Side-chain changes in a minibinder against a MerR family regulator

The target is a MerR family transcriptional regulator.

Target sequence: MSELSIGQLAAKADVNPSTLRYYESIGLLPNTERKNGQRRYSESLLERITFIKIAQHTGFTIPEIAVLLEGFESIPTSDRWEEMAREKRAQLEEKKKQINSMIQILDDGLQCKCLTWSECFDKIKTTGTCL

Starting binder sequence: SLSEEEIIDIQDDLLDYFEDKYNLSDDFEKAYELAKKDPEIYRELVNYLMKKYGFSEEEAEEFVKYFVEFIRELIELEENQ

Modelled complex:
Amino acid sequence: MSELSIGQLAAKADVNPSTLRYYESIGLLPNTERKNGQRRYSESLLERITFIKIAQHTGFTIPEIAVLLEGFESIPTSDRWEEMAREKRAQLEEKKKQINSMIQILDDGLQCKCLTWSECFDKIKTTGTCL
Amino acid sequence: SLSEEEIIDIQDDLLDYFEDKYNLSDDFEKAYELAKKDPEIYRELVNYLMKKYGFSEEEAEEFVKYFVEFIRELIELEENQ
């Protein structure tokens, strides 16, 4: 069957070789057979690596990804995945609200015409904005 | 000339050799210390590359420098988790 070296896997998965070796050291990749002293990887690992990359980009921690991978095989809609995805989505929605609040503070500040900090804070206290 | 895939394959082989010889078993901080600070270990890694892959001494020494950097990247990945 199709077997890849670590260099071939890294190229196909578009990841640094250090990242692949790291994933293996923490157990995110399954046990790897050696052939003539070199690690050999199944081409089916490309889907697993793609999943890991997407999960990290989405903000899942390594422990969360490890749990998600226990049911990876060929079933992306497992109950575990759905529960963890809904929780992550809720966390991201809360972060989005926090970011929007930060942006609003900056937008108000950029429109503010106060000459002193005292004037600005007095307006905010009285009206809720320094405009 | 070696392809990027071949370079990566040799780097991985060297790490496996190094870990097996010195019983490091994914202890990347210890691997980094040994490869960086122990001149006999450094020479052993250079000699492995020369013997197995036919590198010149200069090529092997340059490769070991990149190899040490590869280990440092592994440590950084661990620290950032």

Every structure and every effect on binding below is a computational prediction, not a measurement.

The first design makes the change p.Asp26Tyr in a binder loop, where the aspartate rests against target Ser25. It ranks about level with the starting binder, which remains the running best. The tyrosine keeps that contact and adds a hydrogen bond to target Asn31, with no evident benefit.

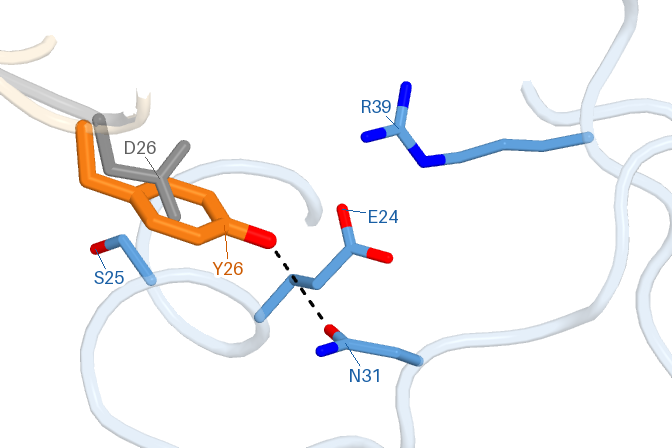
The change p.Asp26Tyr near target Ser25 and Asn31, with the old side chain gray, the new one orange and target residues blue. The close-ups each come from a single predicted structure, whose polar contacts are dashed; the text goes by what most predictions agree on, which may be fewer bonds.

Next comes p.Leu15Glu + p.Glu73His + p.Glu78Ile + p.Gln81Leu. Binder Leu15 lies against target Arg21, Glu73 hydrogen-bonds to target Ser18, and Glu78 and Gln81 touch target Tyr22, with Gln81 also reaching target Ile62. The design ranks worse. It cannot be placed reliably on the target, so contacts offer no explanation.

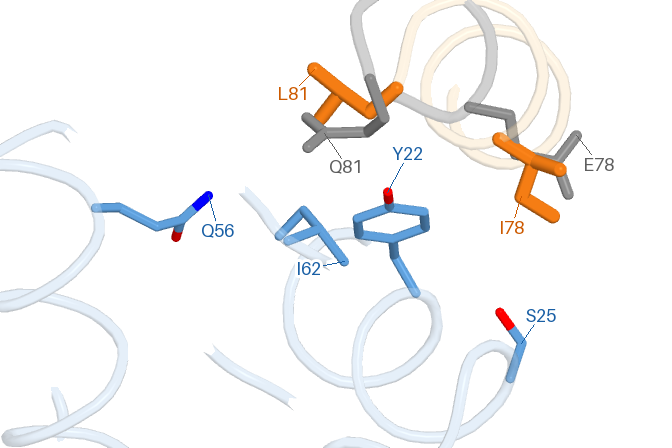
The changes p.Gln81Leu + p.Glu78Ile near target Tyr22 and Ile62.

In binder helix 1, p.Glu5Val replaces a glutamate that touches target Gly7, Gln8 and Ala11. Predicted affinity increases, and this becomes the running best. Valine retains only the contacts with target Gly7 and Gln8. A compact nonpolar group probably suits this patch better than a flexible acid with no charged partner.

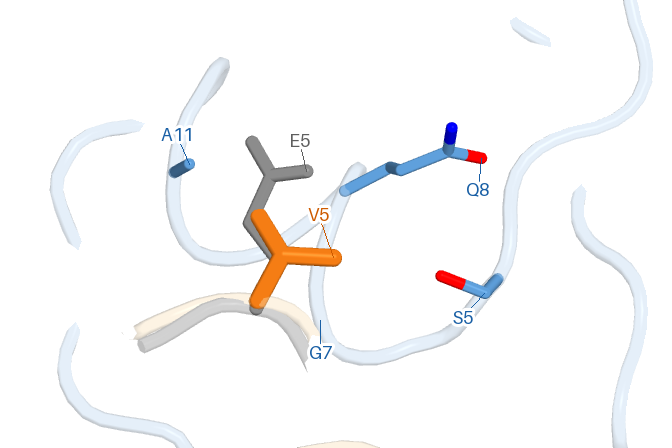
The change p.Glu5Val beside target Gly7, Gln8 and Ala11.

Onto this is added p.Glu29Ala + p.Leu74Ile + p.Glu78Ala + p.Gln81Asn. Binder Glu29 has no stable partner, while Leu74 and Glu78 in helix 4 and the terminal Gln81 surround target Tyr22. Leu74 also meets target Ser18 and Arg21, and Gln81 target Ile62. The modelled interface improves, and all four changes are carried forward. Ile74 and Ala78 preserve their predecessors' contacts, Asn81 touches target Tyr22 and hydrogen-bonds to target Gln56, and binder Leu77 gains target Thr19. Helix 4 may sit more snugly, though no single change can be credited.

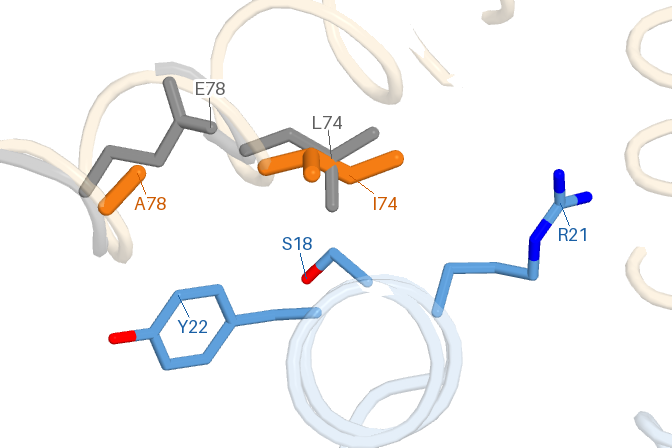
The changes p.Leu74Ile + p.Glu78Ala with target Ser18, Arg21 and Tyr22.

With p.Asn81Met, a longer nonpolar chain replaces the amide that contacts target Tyr22 and Gln56. The change is predicted to be damaging. Methionine touches both residues but loses the hydrogen bond, and binder Ile74 parts from target Arg21. A short polar residue seems to suit the terminus better.

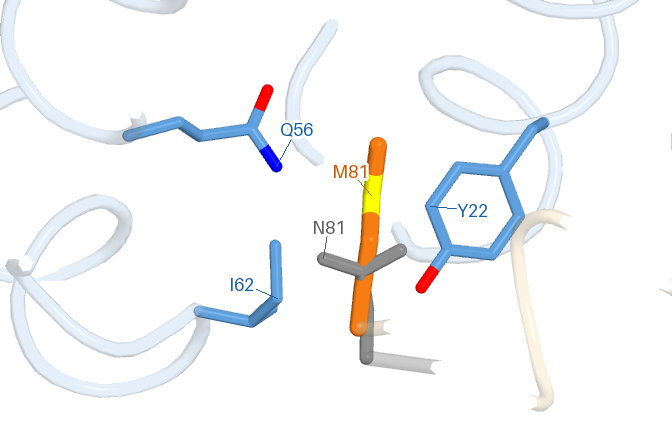
The change p.Asn81Met among target Tyr22, Gln56 and Ile62.

The design p.Val5Ser + p.Asp9Asn + p.Asp16Gln alters helix 1. Binder Val5 touches target Gly7 and Gln8, Asp9 hydrogen-bonds to target Ser5 and the Gly7 backbone, and Asp16 forms salt bridges with target Arg21, Arg34 and Arg39. Predicted affinity decreases sharply. Asn9 keeps its hydrogen bonds, but the new serine only grazes the target, and Gln16 trades the salt bridges for hydrogen bonds to target Arg34 and Arg39. Removing negative charge beside an arginine cluster is a likely cost, perhaps compounded by losing the valine.

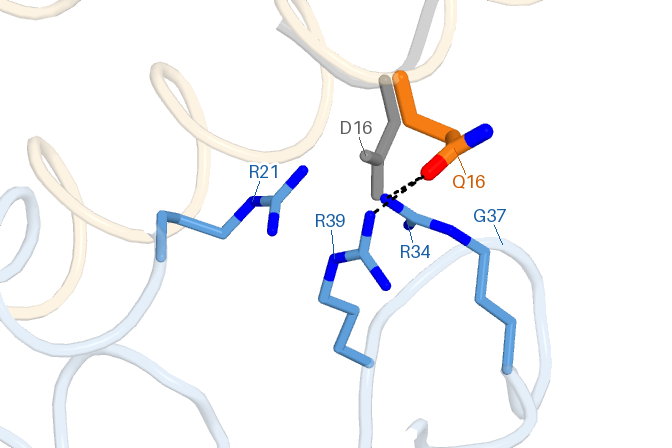
The change p.Asp16Gln facing target Arg21, Arg34 and Arg39.

In p.Ile8Met + p.Glu19Gln + p.Glu73Ala, the outgoing isoleucine contacts target Ile6, Gly7 and Pro17, Glu19 pairs with target Arg21, and Glu73 bonds to target Ser18. This ranks worse than the running best. Met8 misses target Ile6, Gln19 reduces a salt bridge to a hydrogen bond, and Ala73 hardly reaches the serine. Any of the three changes could contribute.

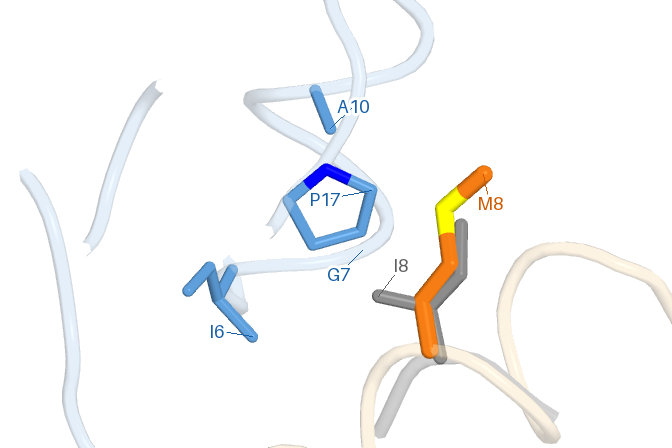
The change p.Ile8Met near target Ile6, Gly7 and Pro17.

The change p.Asp13Glu lengthens a helix 1 acid that just brushes target Gln38. It is predicted to be tolerated, without a gain, and is not kept. Glu13 finds no lasting partner, suggesting a peripheral position.

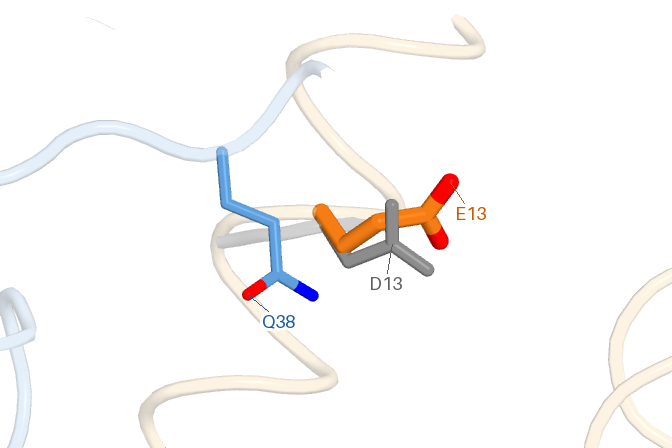
The change p.Asp13Glu beside target Gln38.

Now consider p.Asp9Asn + p.Glu19Asp + p.Glu73Gln + p.Ala78Ile. Binder Asp9 bonds to target Ser5 and Gly7, and the other three engage target Arg21, Ser18 and Tyr22, respectively. The modelled interface deteriorates. Asn9, Gln73 and Ile78 keep their partners, but Asp19 loses target Arg21, plausibly because it is one methylene too short. A new salt bridge from binder Asp20 to target Arg34 apparently does not compensate, although the neutralized acids or the bulkier Ile78 may also matter.

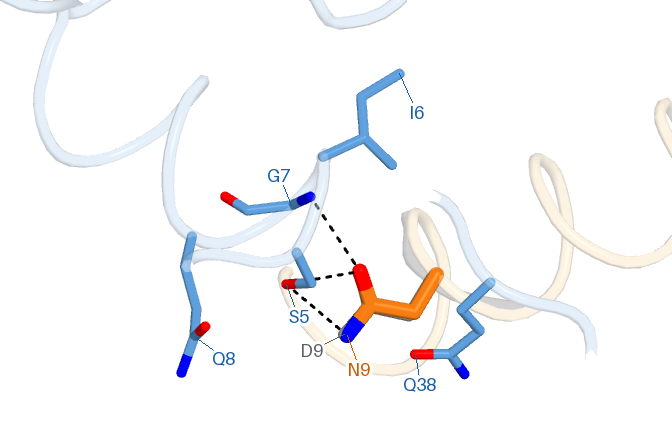
The change p.Asp9Asn with target Ser5 and Gly7.

The combination p.Asp12Trp + p.Asp16Trp + p.Phe28Arg replaces Asp12, which touches target Ile6 and pairs with target Arg21; Asp16, which faces the arginine cluster; and Phe28 of helix 2, which leans on target Ser25. It ranks far worse. Trp12 lies against target Ile6, Leu20 and Arg21, and Trp16 against target Arg34 and Arg39, while Arg28 brings positive charge near target Arg21. Aromatic packing probably cannot replace charge pairing here, and repulsion may add to the loss.

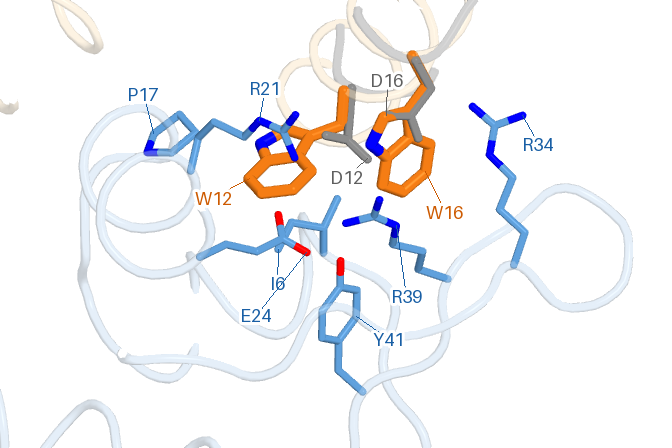
The changes p.Asp12Trp + p.Asp16Trp with target Ile6, Arg21, Arg34 and Arg39.

On its own, p.Ile8Arg exchanges the side chain that sits against target Ile6, Gly7 and Pro17. Predicted affinity decreases. The arginine keeps the latter two contacts, and binder Asp20 again pairs with target Arg34. A long, charged residue is presumably a poor match for this largely nonpolar patch.

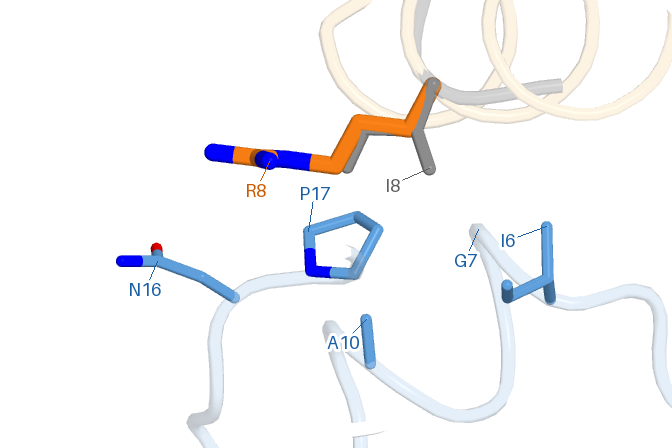
The change p.Ile8Arg near target Ile6, Gly7 and Pro17.

In helix 4, p.Phe63Ile alters a residue with no persistent target contact. The ranking is essentially unchanged, and the running best stands. Isoleucine makes no such contact either, which probably explains the indifference.

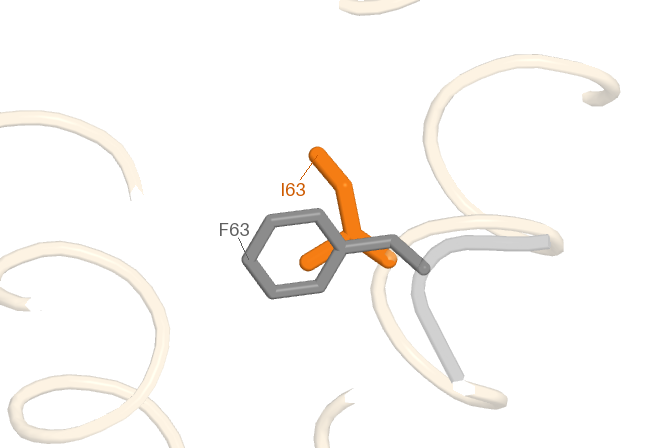
The change p.Phe63Ile, with no target residue near enough to draw.

Of the residues changed in p.Ile8Ala + p.Val68Ile + p.Ile75Val, only Ile8 steadily meets the target, at Ile6, Gly7 and Pro17; the others belong to helix 4. The set is predicted to be advantageous and becomes the running best. Ala8 touches only target Pro17, while binder Ile74 loses target Arg21 and binder Leu77 loses target Ser18. These thinner contacts do not explain the gain. A small residue at position 8 might ease the fit, or the other changes might adjust the binder's own packing.

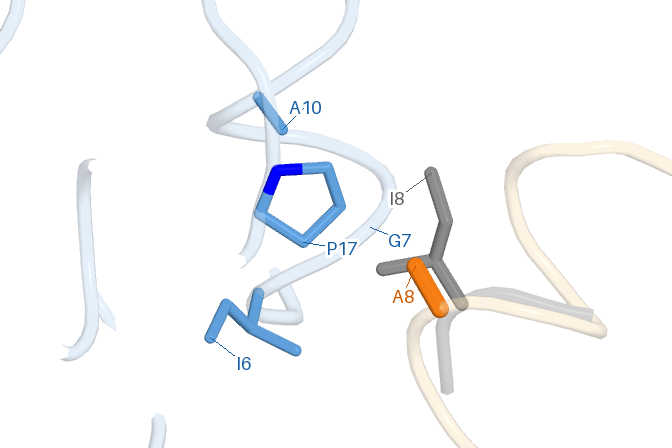
The change p.Ile8Ala beside target Ile6, Gly7 and Pro17.

From there, p.Asp12Trp + p.Asp13Arg + p.Asp16Trp + p.Ile74His replaces two acids paired with the target's arginines, along with Asp13 at the edge of target Gln38 and Ile74 on target Ser18 and Tyr22. Predicted affinity decreases steeply. No dependable bound arrangement emerges, so the cause is uncertain, but both designs carrying this tryptophan pair fare badly.

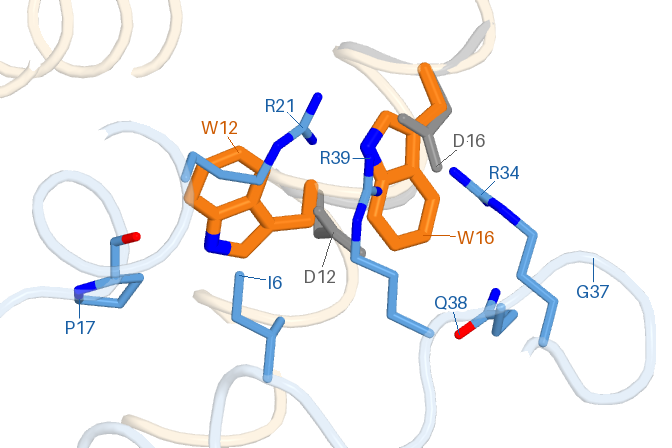
The changes p.Asp12Trp + p.Asp16Trp, overlaid on the earlier design's pose, near target Arg21, Arg34 and Arg39.

Another design is p.Asp12Glu + p.Asp13Leu + p.Phe70Glu + p.Asn81Phe. Binder Asp12 engages target Ile6, Arg21 and Arg39, Asp13 skims target Gln38, and Phe70 covers target Pro17 and Ser18. Asn81 by now rests on target Tyr22 and Ile62. The modelled interface deteriorates markedly. Glu12 forms neither salt bridge despite keeping its charge, and binder Asp16 loses target Arg21. Leu13 settles against target Gln38, but Glu70 scarcely meets the target and Phe81 retains only target Ile62. Acid geometry may therefore matter as well as charge, though losing the ring at position 70 could be equally important.

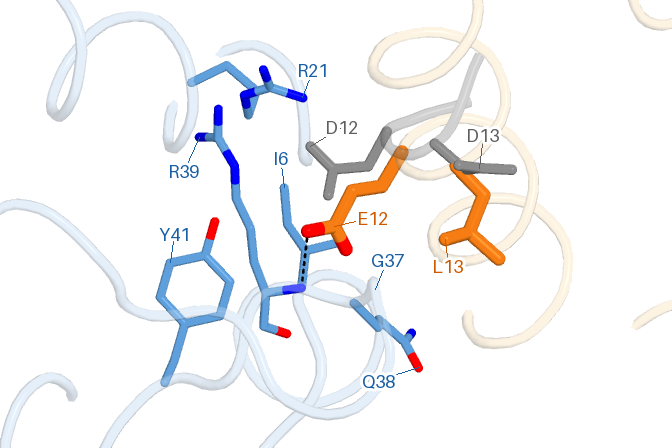
The changes p.Asp12Glu + p.Asp13Leu with target Ile6, Arg21, Gln38 and Arg39.

In p.Ala8Met + p.Glu19Gln + p.Phe70Asn, the original Ala8 and Phe70 both touch target Pro17, Phe70 also meets target Ser18, and Glu19 pairs with target Arg21. The result ranks worse. Met8 spreads over target Gly7, Ala10, Ala11 and Pro17, Gln19 hydrogen-bonds to target Arg21, and Asn70 bonds to target Asn16. Other contacts shift, and binder Glu73 loses its bond to target Ser18. The added contacts seem not to repay the lost salt bridge and aromatic packing.

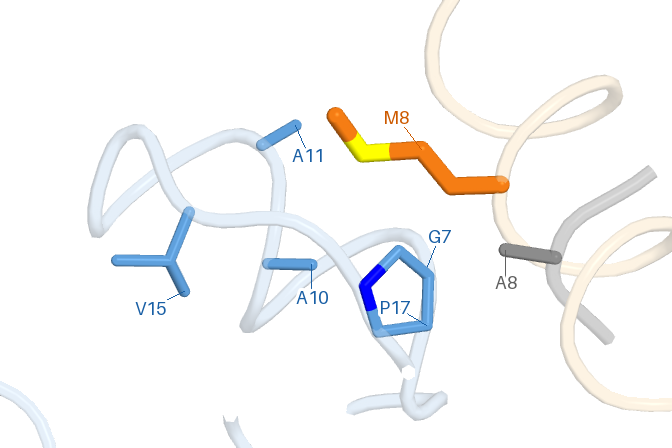
The change p.Ala8Met among target Gly7, Ala10, Ala11 and Pro17.

The single change p.Ile74Arg affects the residue lying on target Ser18 and Tyr22. It is predicted to be severely damaging. The binder's placement becomes uncertain, leaving no contacts to interpret. Since leucine and isoleucine both fit here, the site likely needs moderate nonpolar bulk, and nearby target Arg21 may repel another positive charge.

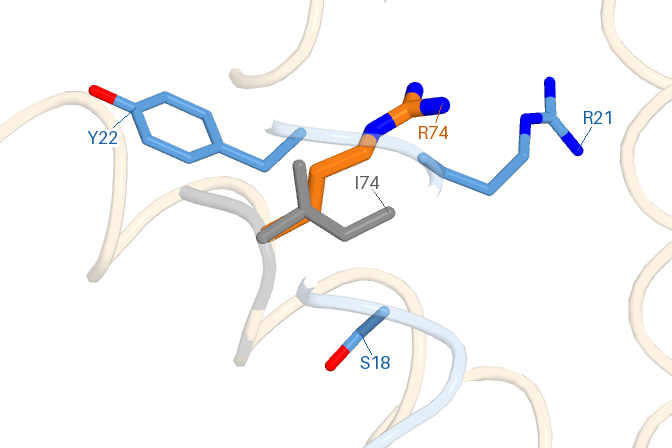
The change p.Ile74Arg near target Ser18, Arg21 and Tyr22.

The design p.Phe28Leu + p.Lys52Glu + p.Leu77Tyr spans three helices. Binder Phe28 touches target Ser25, Lys52 grazes target Gln38, and Leu77 sits against target Thr19 and Tyr22. It ranks much worse. Tyr77 keeps those partners and adds target Tyr23 and a hydrogen bond to target Gln56, but Leu28 and Glu52 make no stable contact, and binder Asp26 also leaves target Ser25. Losing that edge of the interface, or accommodating the larger tyrosine, may outweigh the additions.

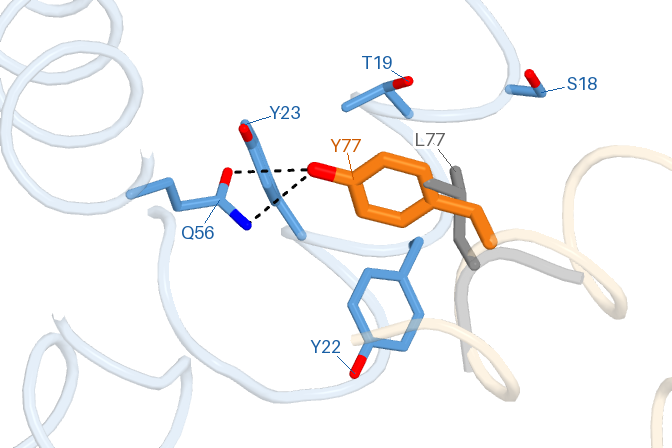
The change p.Leu77Tyr with target Thr19, Tyr22, Tyr23 and Gln56.

The best design overall carries p.Glu5Val + p.Ile8Ala + p.Glu29Ala + p.Val68Ile + p.Leu74Ile + p.Ile75Val + p.Glu78Ala + p.Gln81Asn. It ranks far better than the start, and its interface is predicted with confidence.

Final binder sequence: SLSEVEIADIQDDLLDYFEDKYNLSDDFAKAYELAKKDPEIYRELVNYLMKKYGFSEEEAEEFVKYFIEFIREIVELAENN

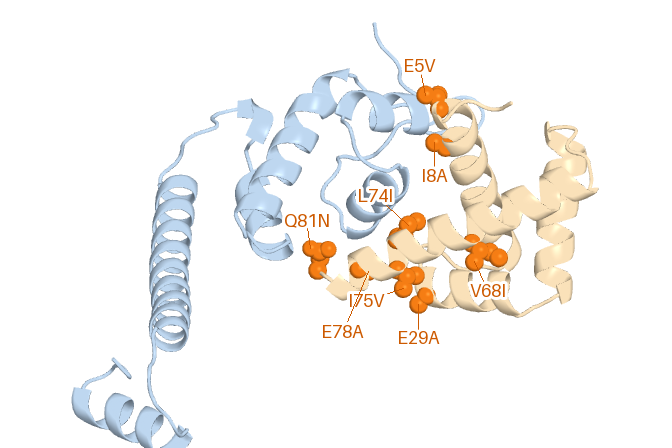
The whole final complex, with the target pale blue, the binder pale orange and side chains that differ from the start as orange spheres.

Against this target, the predictions favor an acidic helix 1. Binder Asp12, Asp16 and Glu19 meet the cluster of target Arg21, Arg34 and Arg39, while binder Asp9 bonds to target Ser5 and Gly7. Designs that neutralize or resize these acids all rank lower, though each contains other changes too. Near the start of this helix, compact nonpolar residues are preferred: valine at position 5 and, less certainly, alanine at position 8.

Along helix 4, the predictions favor nonpolar Phe70, Ile74, Leu77 and Ala78 over the target surface from Pro17 to Tyr22, with binder Glu73 bonding to target Ser18. A short polar residue suits binder position 81, and the ring of binder Phe28 appears worth keeping against target Ser25. They disfavor arginine at binder positions 8 and 74, methionine at 81, and bulky replacements that gain contacts at the expense of salt bridges.